The target is UPF0200 protein Ta0179 from Thermoplasma acidophilum.

Target sequence: MIVVTGMPGAGKDEFVKVARSLGFIDLHMGNTVREFAKNAGIPEIDHEIGNFATSERKKYGMDIWAVRTAQKITDDGRTVIDGLRNYEELQYFSKFSENPYVVAIFASRKDRFSRILKRDRPDDIRTMEELIERDTRELSWGIGNVIALADYMIVNDDTLETFHARCRKLLTEKFSISNKI

Starting binder sequence: QTPRKLLFEAARAVQEAGDPAFAERYQEIAARFFETFEREYRGQDQSDEEKQRLRDEFREIADEFADLIAEARQ

The predicted pose of the binder on its target:
Amino acid sequence: MIVVTGMPGAGKDEFVKVARSLGFIDLHMGNTVREFAKNAGIPEIDHEIGNFATSERKKYGMDIWAVRTAQKITDDGRTVIDGLRNYEELQYFSKFSENPYVVAIFASRKDRFSRILKRDRPDDIRTMEELIERDTRELSWGIGNVIALADYMIVNDDTLETFHARCRKLLTEKFSISNKI
Amino acid sequence: QTPRKLLFEAARAVQEAGDPAFAERYQEIAARFFETFEREYRGQDQSDEEKQRLRDEFREIADEFADLIAEARQ
Repeated sequence: MIVVTGMPGAGKDEFVKVARSLGFIDLHMGNTVREFAKNAGIPEIDHEIGNFATSERKKYGMDIWAVRTAQKITDDGRTVIDGLRNYEELQYFSKFSENPYVVAIFASRKDRFSRILKRDRPDDIRTMEELIERDTRELSWGIGNVIALADYMIVNDDTLETFHARCRKLLTEKFSISNKI
Repeated sequence: QTPRKLLFEAARAVQEAGDPAFAERYQEIAARFFETFEREYRGQDQSDEEKQRLRDEFREIADEFADLIAEARQ
């Protein structure tokens, strides 16, 4: 099992894209949140989804989203978990799977902001103030502890090609998988 | 070997077989696995009796996964 973490816009999506090309199965914990929020009648608005996720953690435990996401795992040796937010979630996965490997993706806030604007997704962050607010929410959930305790860090400070090469090198060397090129 | 390893192997065997009856059996056994795992993980269990019950439940679940795997691969 791999756990990928990082601040919004750091490049987790590109890491997951490389992992999928190598035969990994990705599970995004945020998709689990959205499924439960939809069933609870919560509007698909970033702030509302975030508040729902927080209220469920208070009601059912800080690891509730790990509990719900773990039920979707079919092969932990080939699974990448994205969207992990706190240490309690990591502890749950560590008990469920033997020794998850935690990969942190780092990029400066300036670079993260530039990439978020460039991807131009509906209902995405459009201002630095919105990014600061999102970063504050992610940190309040405990993502900083997970990043600080990562087993490996990939710096995303260069071209997309360089970042993909760094991701591919880690995934092929650490997990002894065949290249499907 | 471990109930978790058999959970994953059963998921693969059932998916490869493509039979809805095996998929339904998998879901029933998996639901009991996660319920038992939650009791173990969250339990502030202080009794040797509860620990033994958890071990026995996991053994039963592992046996049911093993049977499902064998049938799905026939």

All structures and binding effects described here are computed predictions, not measurements.

## Candidate 1: positions 4 and 34

Arg4Glu with Phe34Lys is predicted to bind much more weakly than the parent sequence, here the starting design. In the binder's first helix, Arg4 hydrogen-bonds to the backbone of target Phe96. In its second, Phe34 rests against target Ala70, Gln71 and Phe96. The candidate has no reliable bound structure. Reversing a charge and replacing a ring with a charged chain could each be responsible.

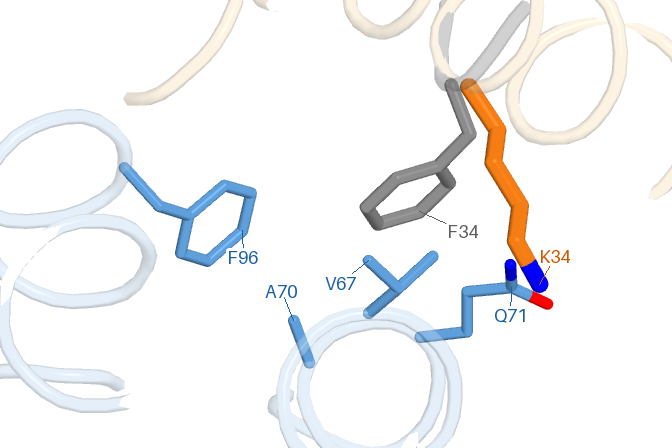
Phe34Lys, overlaid on the parent's pose near target Ala70, Gln71 and Phe96, with the old side chain gray, the new one orange and target residues blue. Only one of the repeated predictions is pictured each time, with dashes for its possible hydrogen bonds; the description keeps to bonds found in a majority of the models.

## Candidate 2: position 4

The Arg4Tyr change severely compromises predicted affinity. The model can no longer place the binder with confidence. Tyrosine presumably cannot reproduce the way arginine's long, flexible chain lies along target Phe96 and Ser97 while donating a hydrogen bond.

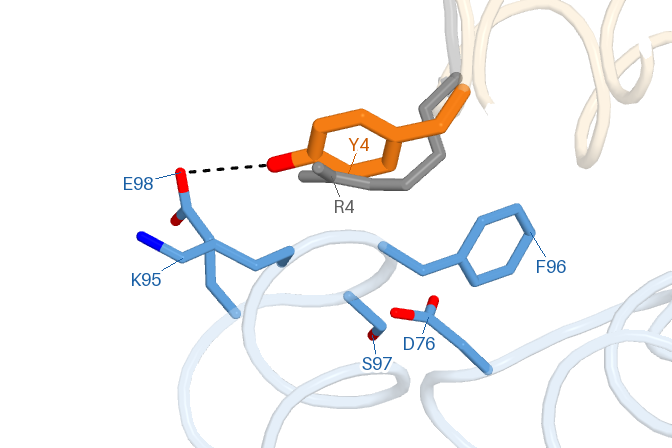
Arg4Tyr beside target Asp76, Phe96 and Ser97.

## Candidate 3: position 42

Per the model, Arg42Phe probably impairs recognition of the target severely. Arg42, in the binder's second helix, forms a salt bridge with target Asp63. An uncharged ring cannot make that bridge, which may explain why the binding mode becomes uncertain.

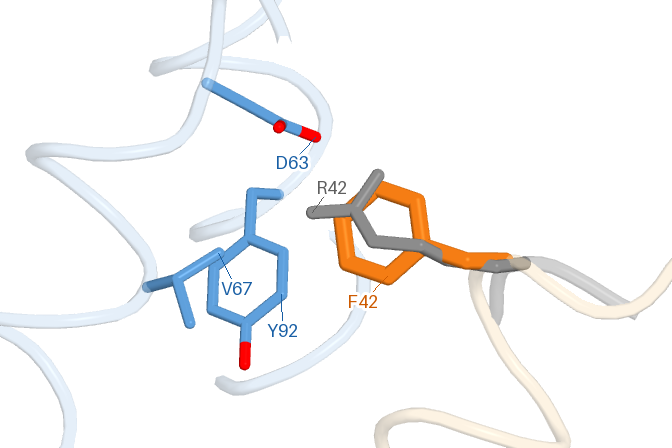
Arg42Phe, overlaid on the parent's pose near target Asp63, Val67 and Tyr92.

## Candidate 4: position 30

Ala30Lys likely makes a better binder than the parent sequence. Ala30, in the second helix, makes no lasting contact, whereas lysine reaches the backbone of target Gln71 and hydrogen-bonds to it. The gain plausibly comes from adding a bond without giving up a contact. Lys30 is carried forward.

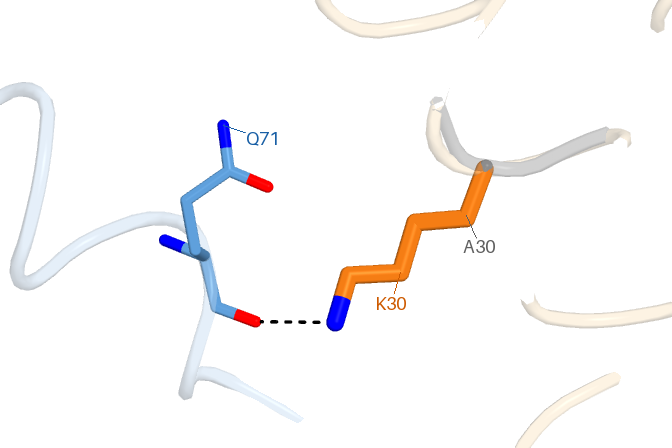
Ala30Lys beside target Gln71.

## Candidate 5: positions 37, 38 and 41

Here Phe37Tyr, Glu38Phe and Tyr41Val sharply lower predicted binding. All three second-helix residues meet target Tyr92: Phe37 leans on it and on Lys95 and Phe96, Glu38 hydrogen-bonds to it, and Tyr41 bonds to its backbone. No dependable complex emerges. Valine lacks tyrosine's reach and hydroxyl, but the blame cannot be assigned to one change.

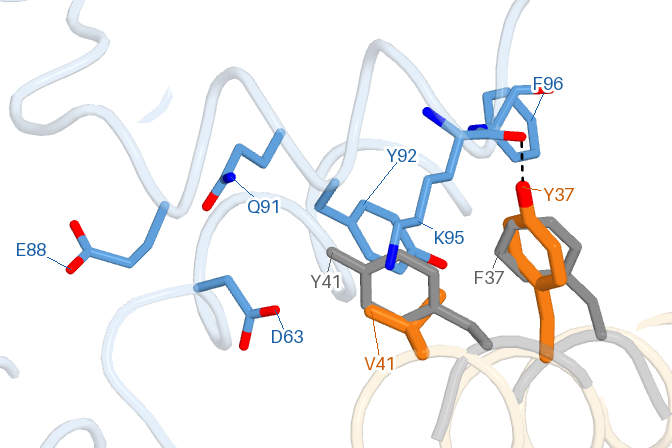
Phe37Tyr and Tyr41Val near target Tyr92, Lys95 and Phe96.

## Candidate 6: positions 4, 7 and 30

Against the parent sequence, Arg4Leu, Leu7Val and Lys30Leu together give much weaker predicted binding. Leu4 touches target Phe96 but loses the backbone hydrogen bond. In the same helix, Val7 gives up leucine's faint contact with Phe96. Leu30 only grazes target Gln71. Hydrocarbon side chains cannot donate hydrogen bonds, a likely part of the cost.

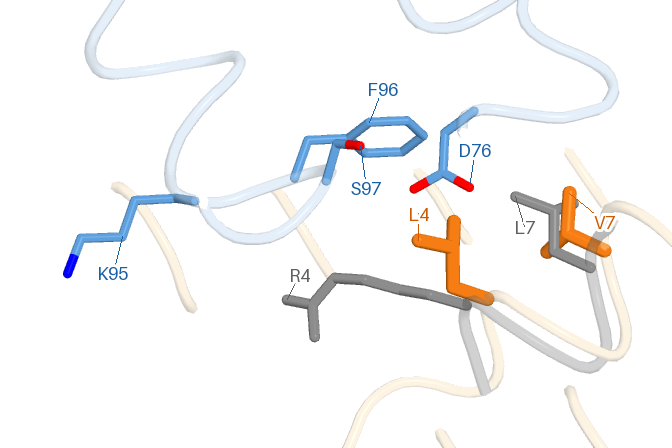
Arg4Leu and Leu7Val near target Asp76, Phe96 and Ser97.

## Candidate 7: positions 33, 34 and 38

The Phe33Thr, Phe34Trp and Glu38Tyr changes greatly compromise predicted affinity. In the parent, binder Phe33 and Phe34 both press on target Phe96, and Glu38 bonds to target Tyr92. The candidate's placement is unresolved. One second-helix side chain shrinks while the others grow, so lost packing and crowding are both possible.

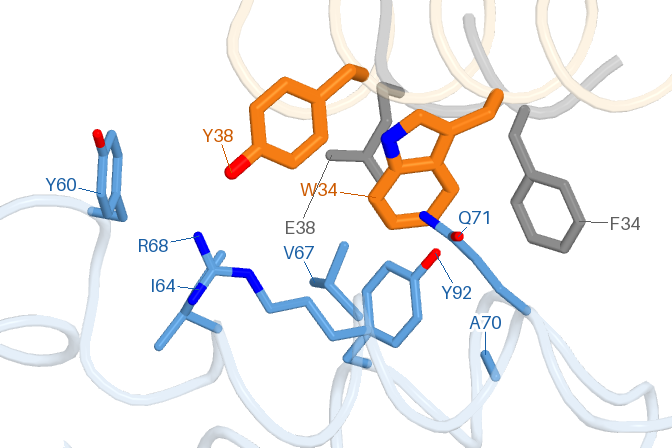
Phe34Trp and Glu38Tyr near target Val67, Ala70, Gln71 and Tyr92.

## Candidate 8: positions 8 and 30

Per the model, Phe8Leu with Lys30Ser probably impairs recognition. Phe8, in the first helix, covers the target loop from Ile73 to Asp76 and touches Phe96. Leucine keeps part of the loop but loses Asp75 and Phe96. Serine seems too short to replace lysine's bond to target Gln71. Either loss could matter.

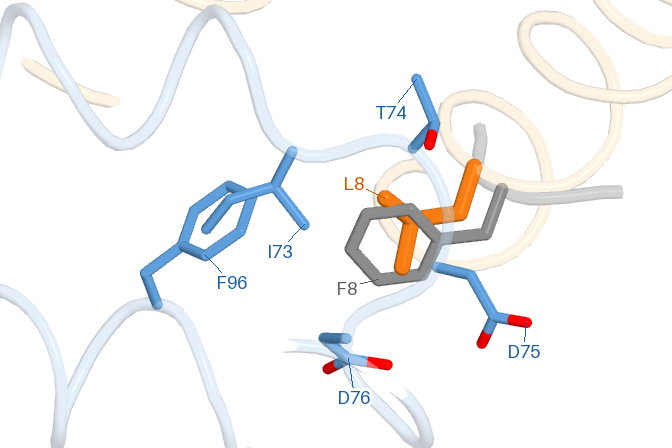
Phe8Leu beside the target's Ile73–Asp76 loop and Phe96.

## Candidate 9: position 37

Phe37Tyr alone likely makes a poorer binder than the parent sequence. The ring still meets target Tyr92 and Phe96 and gains a hydrogen bond to the Phe96 backbone, but contact with Lys95 disappears. A new bond need not be a net gain: the hydroxyl must shed water, and it may shift the ring.

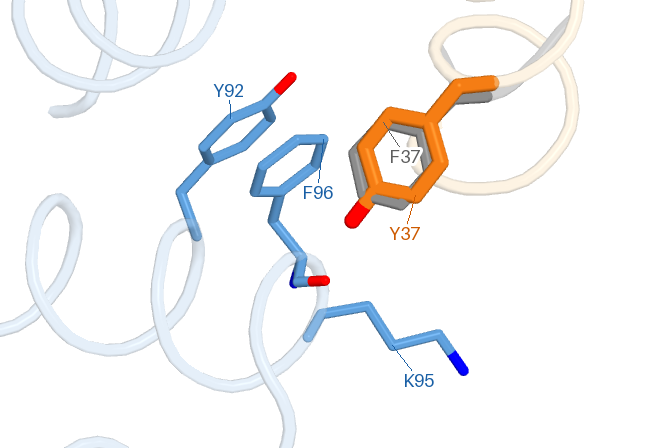
Phe37Tyr beside target Tyr92, Lys95 and Phe96.

## Candidate 10: positions 8, 38 and 41

Here Phe8Glu, Glu38Leu and Tyr41Met lower predicted binding steeply. The model finds no convincing arrangement. Glu8 would bring a negative charge toward target Asp75 and Asp76, while neither Leu38 nor Met41 can keep its predecessor's hydrogen bond to target Tyr92. These effects cannot be separated.

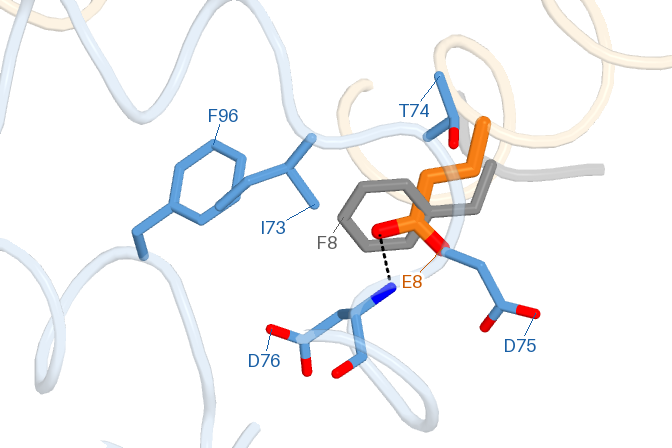
Phe8Glu beside target Thr74, Asp75 and Asp76.

## Candidate 11: position 33

Relative to the parent sequence, Phe33Val is predicted to bind far more weakly. Binder Phe33 contacts only target Phe96, yet without it the docking becomes unreliable. Short, branched valine probably cannot fill the ring's space, and may also support the binder's helix less well.

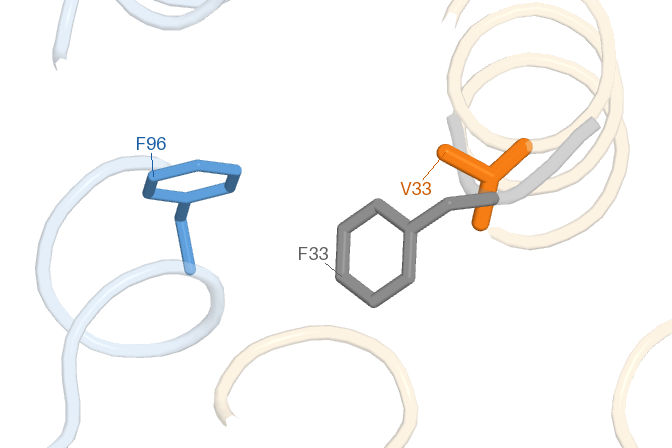
Phe33Val beside target Phe96.

## Candidate 12: positions 11 and 34

The Ala11His and Phe34Trp changes boost predicted affinity. His11, in the first helix, sits against target Thr74 as alanine does. Trp34 keeps target Ala70, Gln71 and Phe96 and also reaches Tyr92. Larger side chains may fill the interface better, though neither change is tested alone. Both are carried forward. Candidate 7 also contains Trp34, so its predicted loss probably involves the accompanying changes.

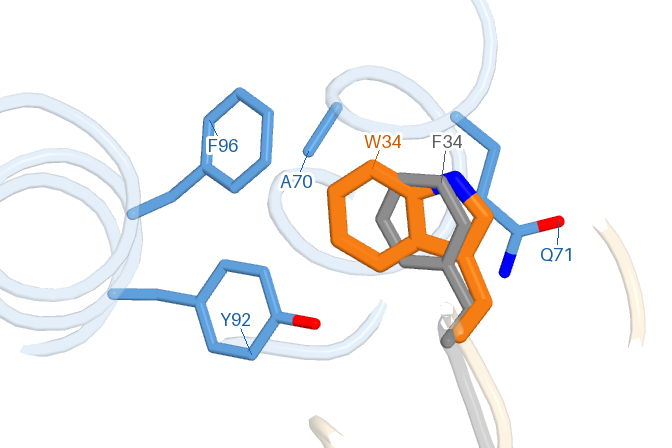
Phe34Trp among target Ala70, Gln71, Tyr92 and Phe96.

## Candidate 13: positions 8 and 38

Per the model, Phe8Tyr with Glu38Ile probably impairs recognition greatly. Tyr8 stays on the target's Ile73–Asp76 loop but leaves Phe96. Ile38 trades the hydrogen bond to target Tyr92 for contact with Val67. Binder Phe33, although unchanged, also loses target Phe96, suggesting that the disturbance spreads beyond the altered positions.

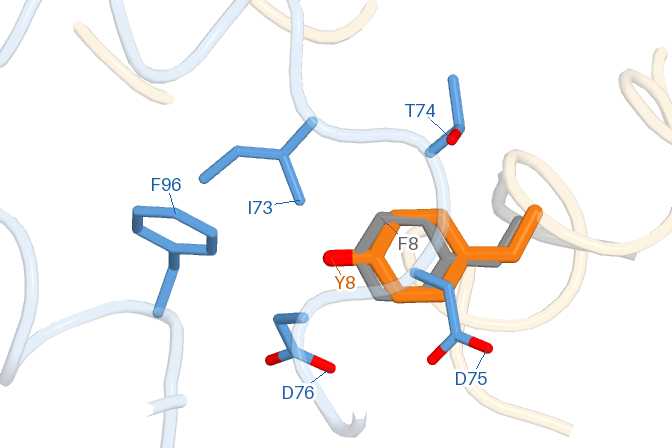
Phe8Tyr beside the target's Ile73–Asp76 loop and Phe96.

## Candidate 14: positions 4, 7 and 40

Arg4Asp, Leu7Glu and Glu40Gln likely make a far poorer binder than the parent sequence. In this parent, Arg4 also forms a salt bridge with target Asp76. Leu7 and the second helix's Glu40 merely brush target Phe96 and Lys95, respectively. The candidate has no trustworthy placement, perhaps because the bridge is lost and new acids face Asp76.

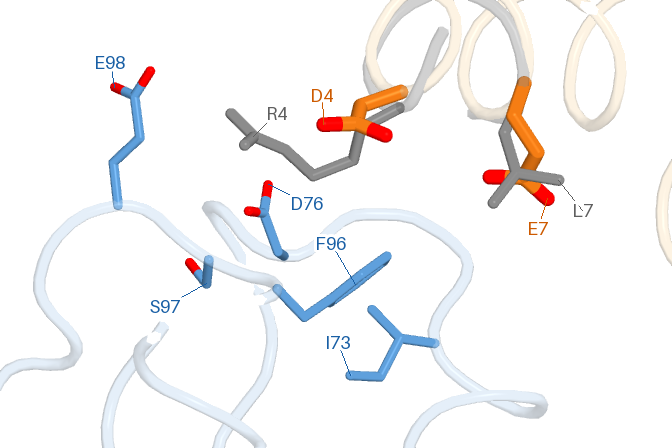
Arg4Asp and Leu7Glu, overlaid on the parent's pose near target Asp76, Phe96 and Glu98.

## Candidate 15: positions 8, 9 and 33

Here Phe8Gln, Glu9Lys and Phe33Met greatly lower predicted binding. Gln8 hydrogen-bonds to target Asp75 but gives up phenylalanine's other contacts. Binder position 9 makes no persistent contact before or after. Met33 only skims target Phe96, consistent with a need for the ring, though that change is not isolated.

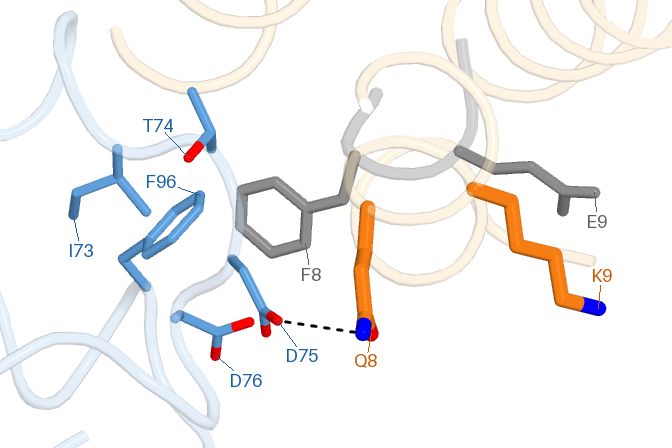
Phe8Gln and Glu9Lys near target Thr74, Asp75 and Asp76.

## Candidate 16: positions 5, 8 and 38

Compared with the parent sequence, Lys5Glu, Phe8Gln and Glu38Leu give stronger predicted binding. Position 5, in the first helix, stays out of steady contact. Gln8 lies along target Thr74, Asp75 and Asp76, hydrogen-bonding to the backbone of both aspartates and to the Asp76 side chain. Its neutral amide plausibly suits this acidic loop. Leu38 gives up target Tyr92 for nonpolar Val67. Elsewhere, binder Leu7 settles against target Phe96, and Arg42 gains a bond to the backbone of target Tyr60.

All three changes are carried forward. Gln8 and Leu38 each also occur in a candidate with a large predicted loss, so the credit belongs to the combination.

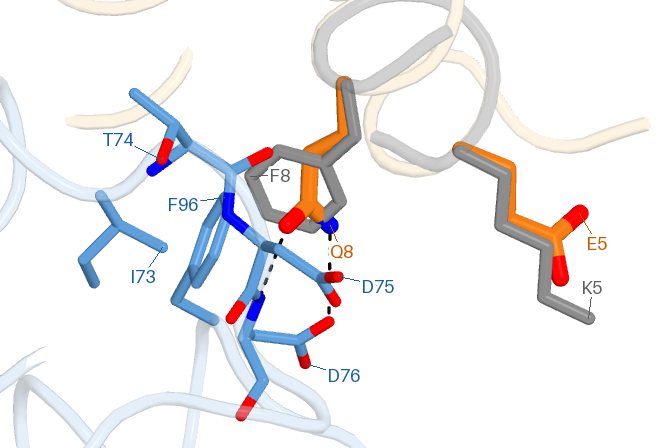
Phe8Gln and Lys5Glu near target Thr74, Asp75 and Asp76.

## Candidate 17: positions 11, 34 and 37

The His11Tyr, Trp34Gln and Phe37Leu changes badly compromise predicted affinity. No well-defined complex results. Tyr11 puts a larger ring where histidine meets target Thr74, while the other changes remove rings that flank target Phe96. Lost aromatic packing is a reasonable but unproven explanation.

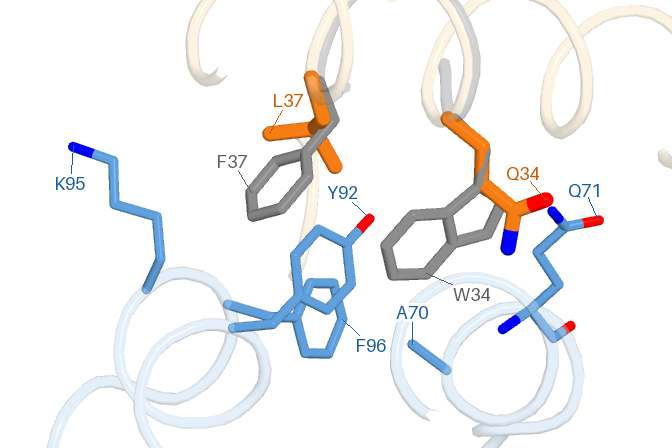
Trp34Gln and Phe37Leu, overlaid on the parent's pose near target Ala70, Tyr92 and Phe96.

## Candidate 18: positions 4, 38 and 41

Per the model, Arg4Asn, Leu38Gln and Tyr41Phe probably impair recognition severely. The binder's position becomes uncertain. Asn4 cannot form a salt bridge with target Asp76, Gln38 puts a polar group by target Val67, and Phe41 lacks the hydroxyl for bonding to the backbone of target Tyr92. Any of these may contribute.

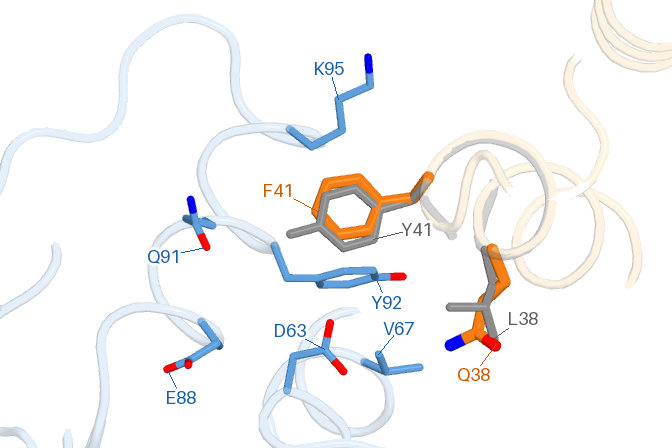
Tyr41Phe and Leu38Gln, overlaid on the parent's pose near target Val67, Gln91, Tyr92 and Lys95.

## The resulting design

Candidate 16 is the best overall, with a confidently modelled interface and much stronger predicted binding than the start. It carries Lys5Glu, Phe8Gln, Ala11His, Ala30Lys, Phe34Trp and Glu38Leu.

Final binder sequence: QTPRELLQEAHRAVQEAGDPAFAERYQEIKARFWETFLREYRGQDQSDEEKQRLRDEFREIADEFADLIAEARQ

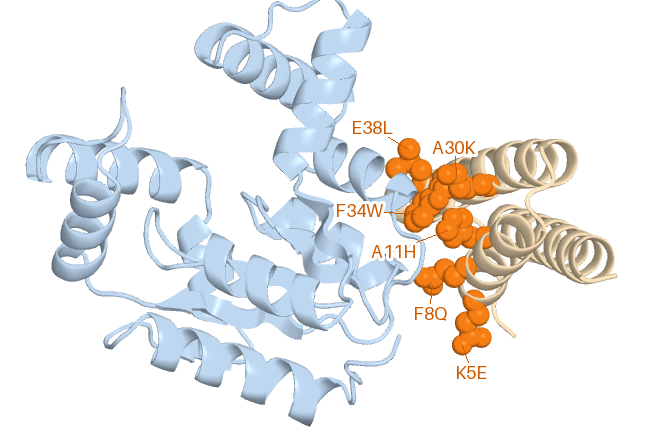
The final complex, with the target pale blue, the binder pale orange and side chains that differ from the start as orange spheres.

## What the target asks of a binder

The predictions favor an aromatic cluster around target Phe96: binder Phe33, Phe37, and tryptophan or phenylalanine at 34, with Leu7 alongside. Binder Tyr41 extends this surface over target Gln91, Tyr92 and Lys95 and adds a backbone hydrogen bond.

Around that cluster, they favor long, positive side chains: binder Arg4 for target Asp76 and the Phe96 backbone, Arg42 for Asp63, and Lys30 for the Gln71 backbone. Binder Gln8 on the acidic loop, His11 at target Thr74 and Leu38 at target Val67 are supported only in combination with other changes.

The predictions argue against replacing either arginine, shrinking Phe33 or adding a hydroxyl to Phe37, each of which is costly on its own. With less certainty, since these changes always come with others, they also disfavor acids at binder positions 4, 7 and 8, loss of the ring at 34, and replacement of Lys30 or Tyr41.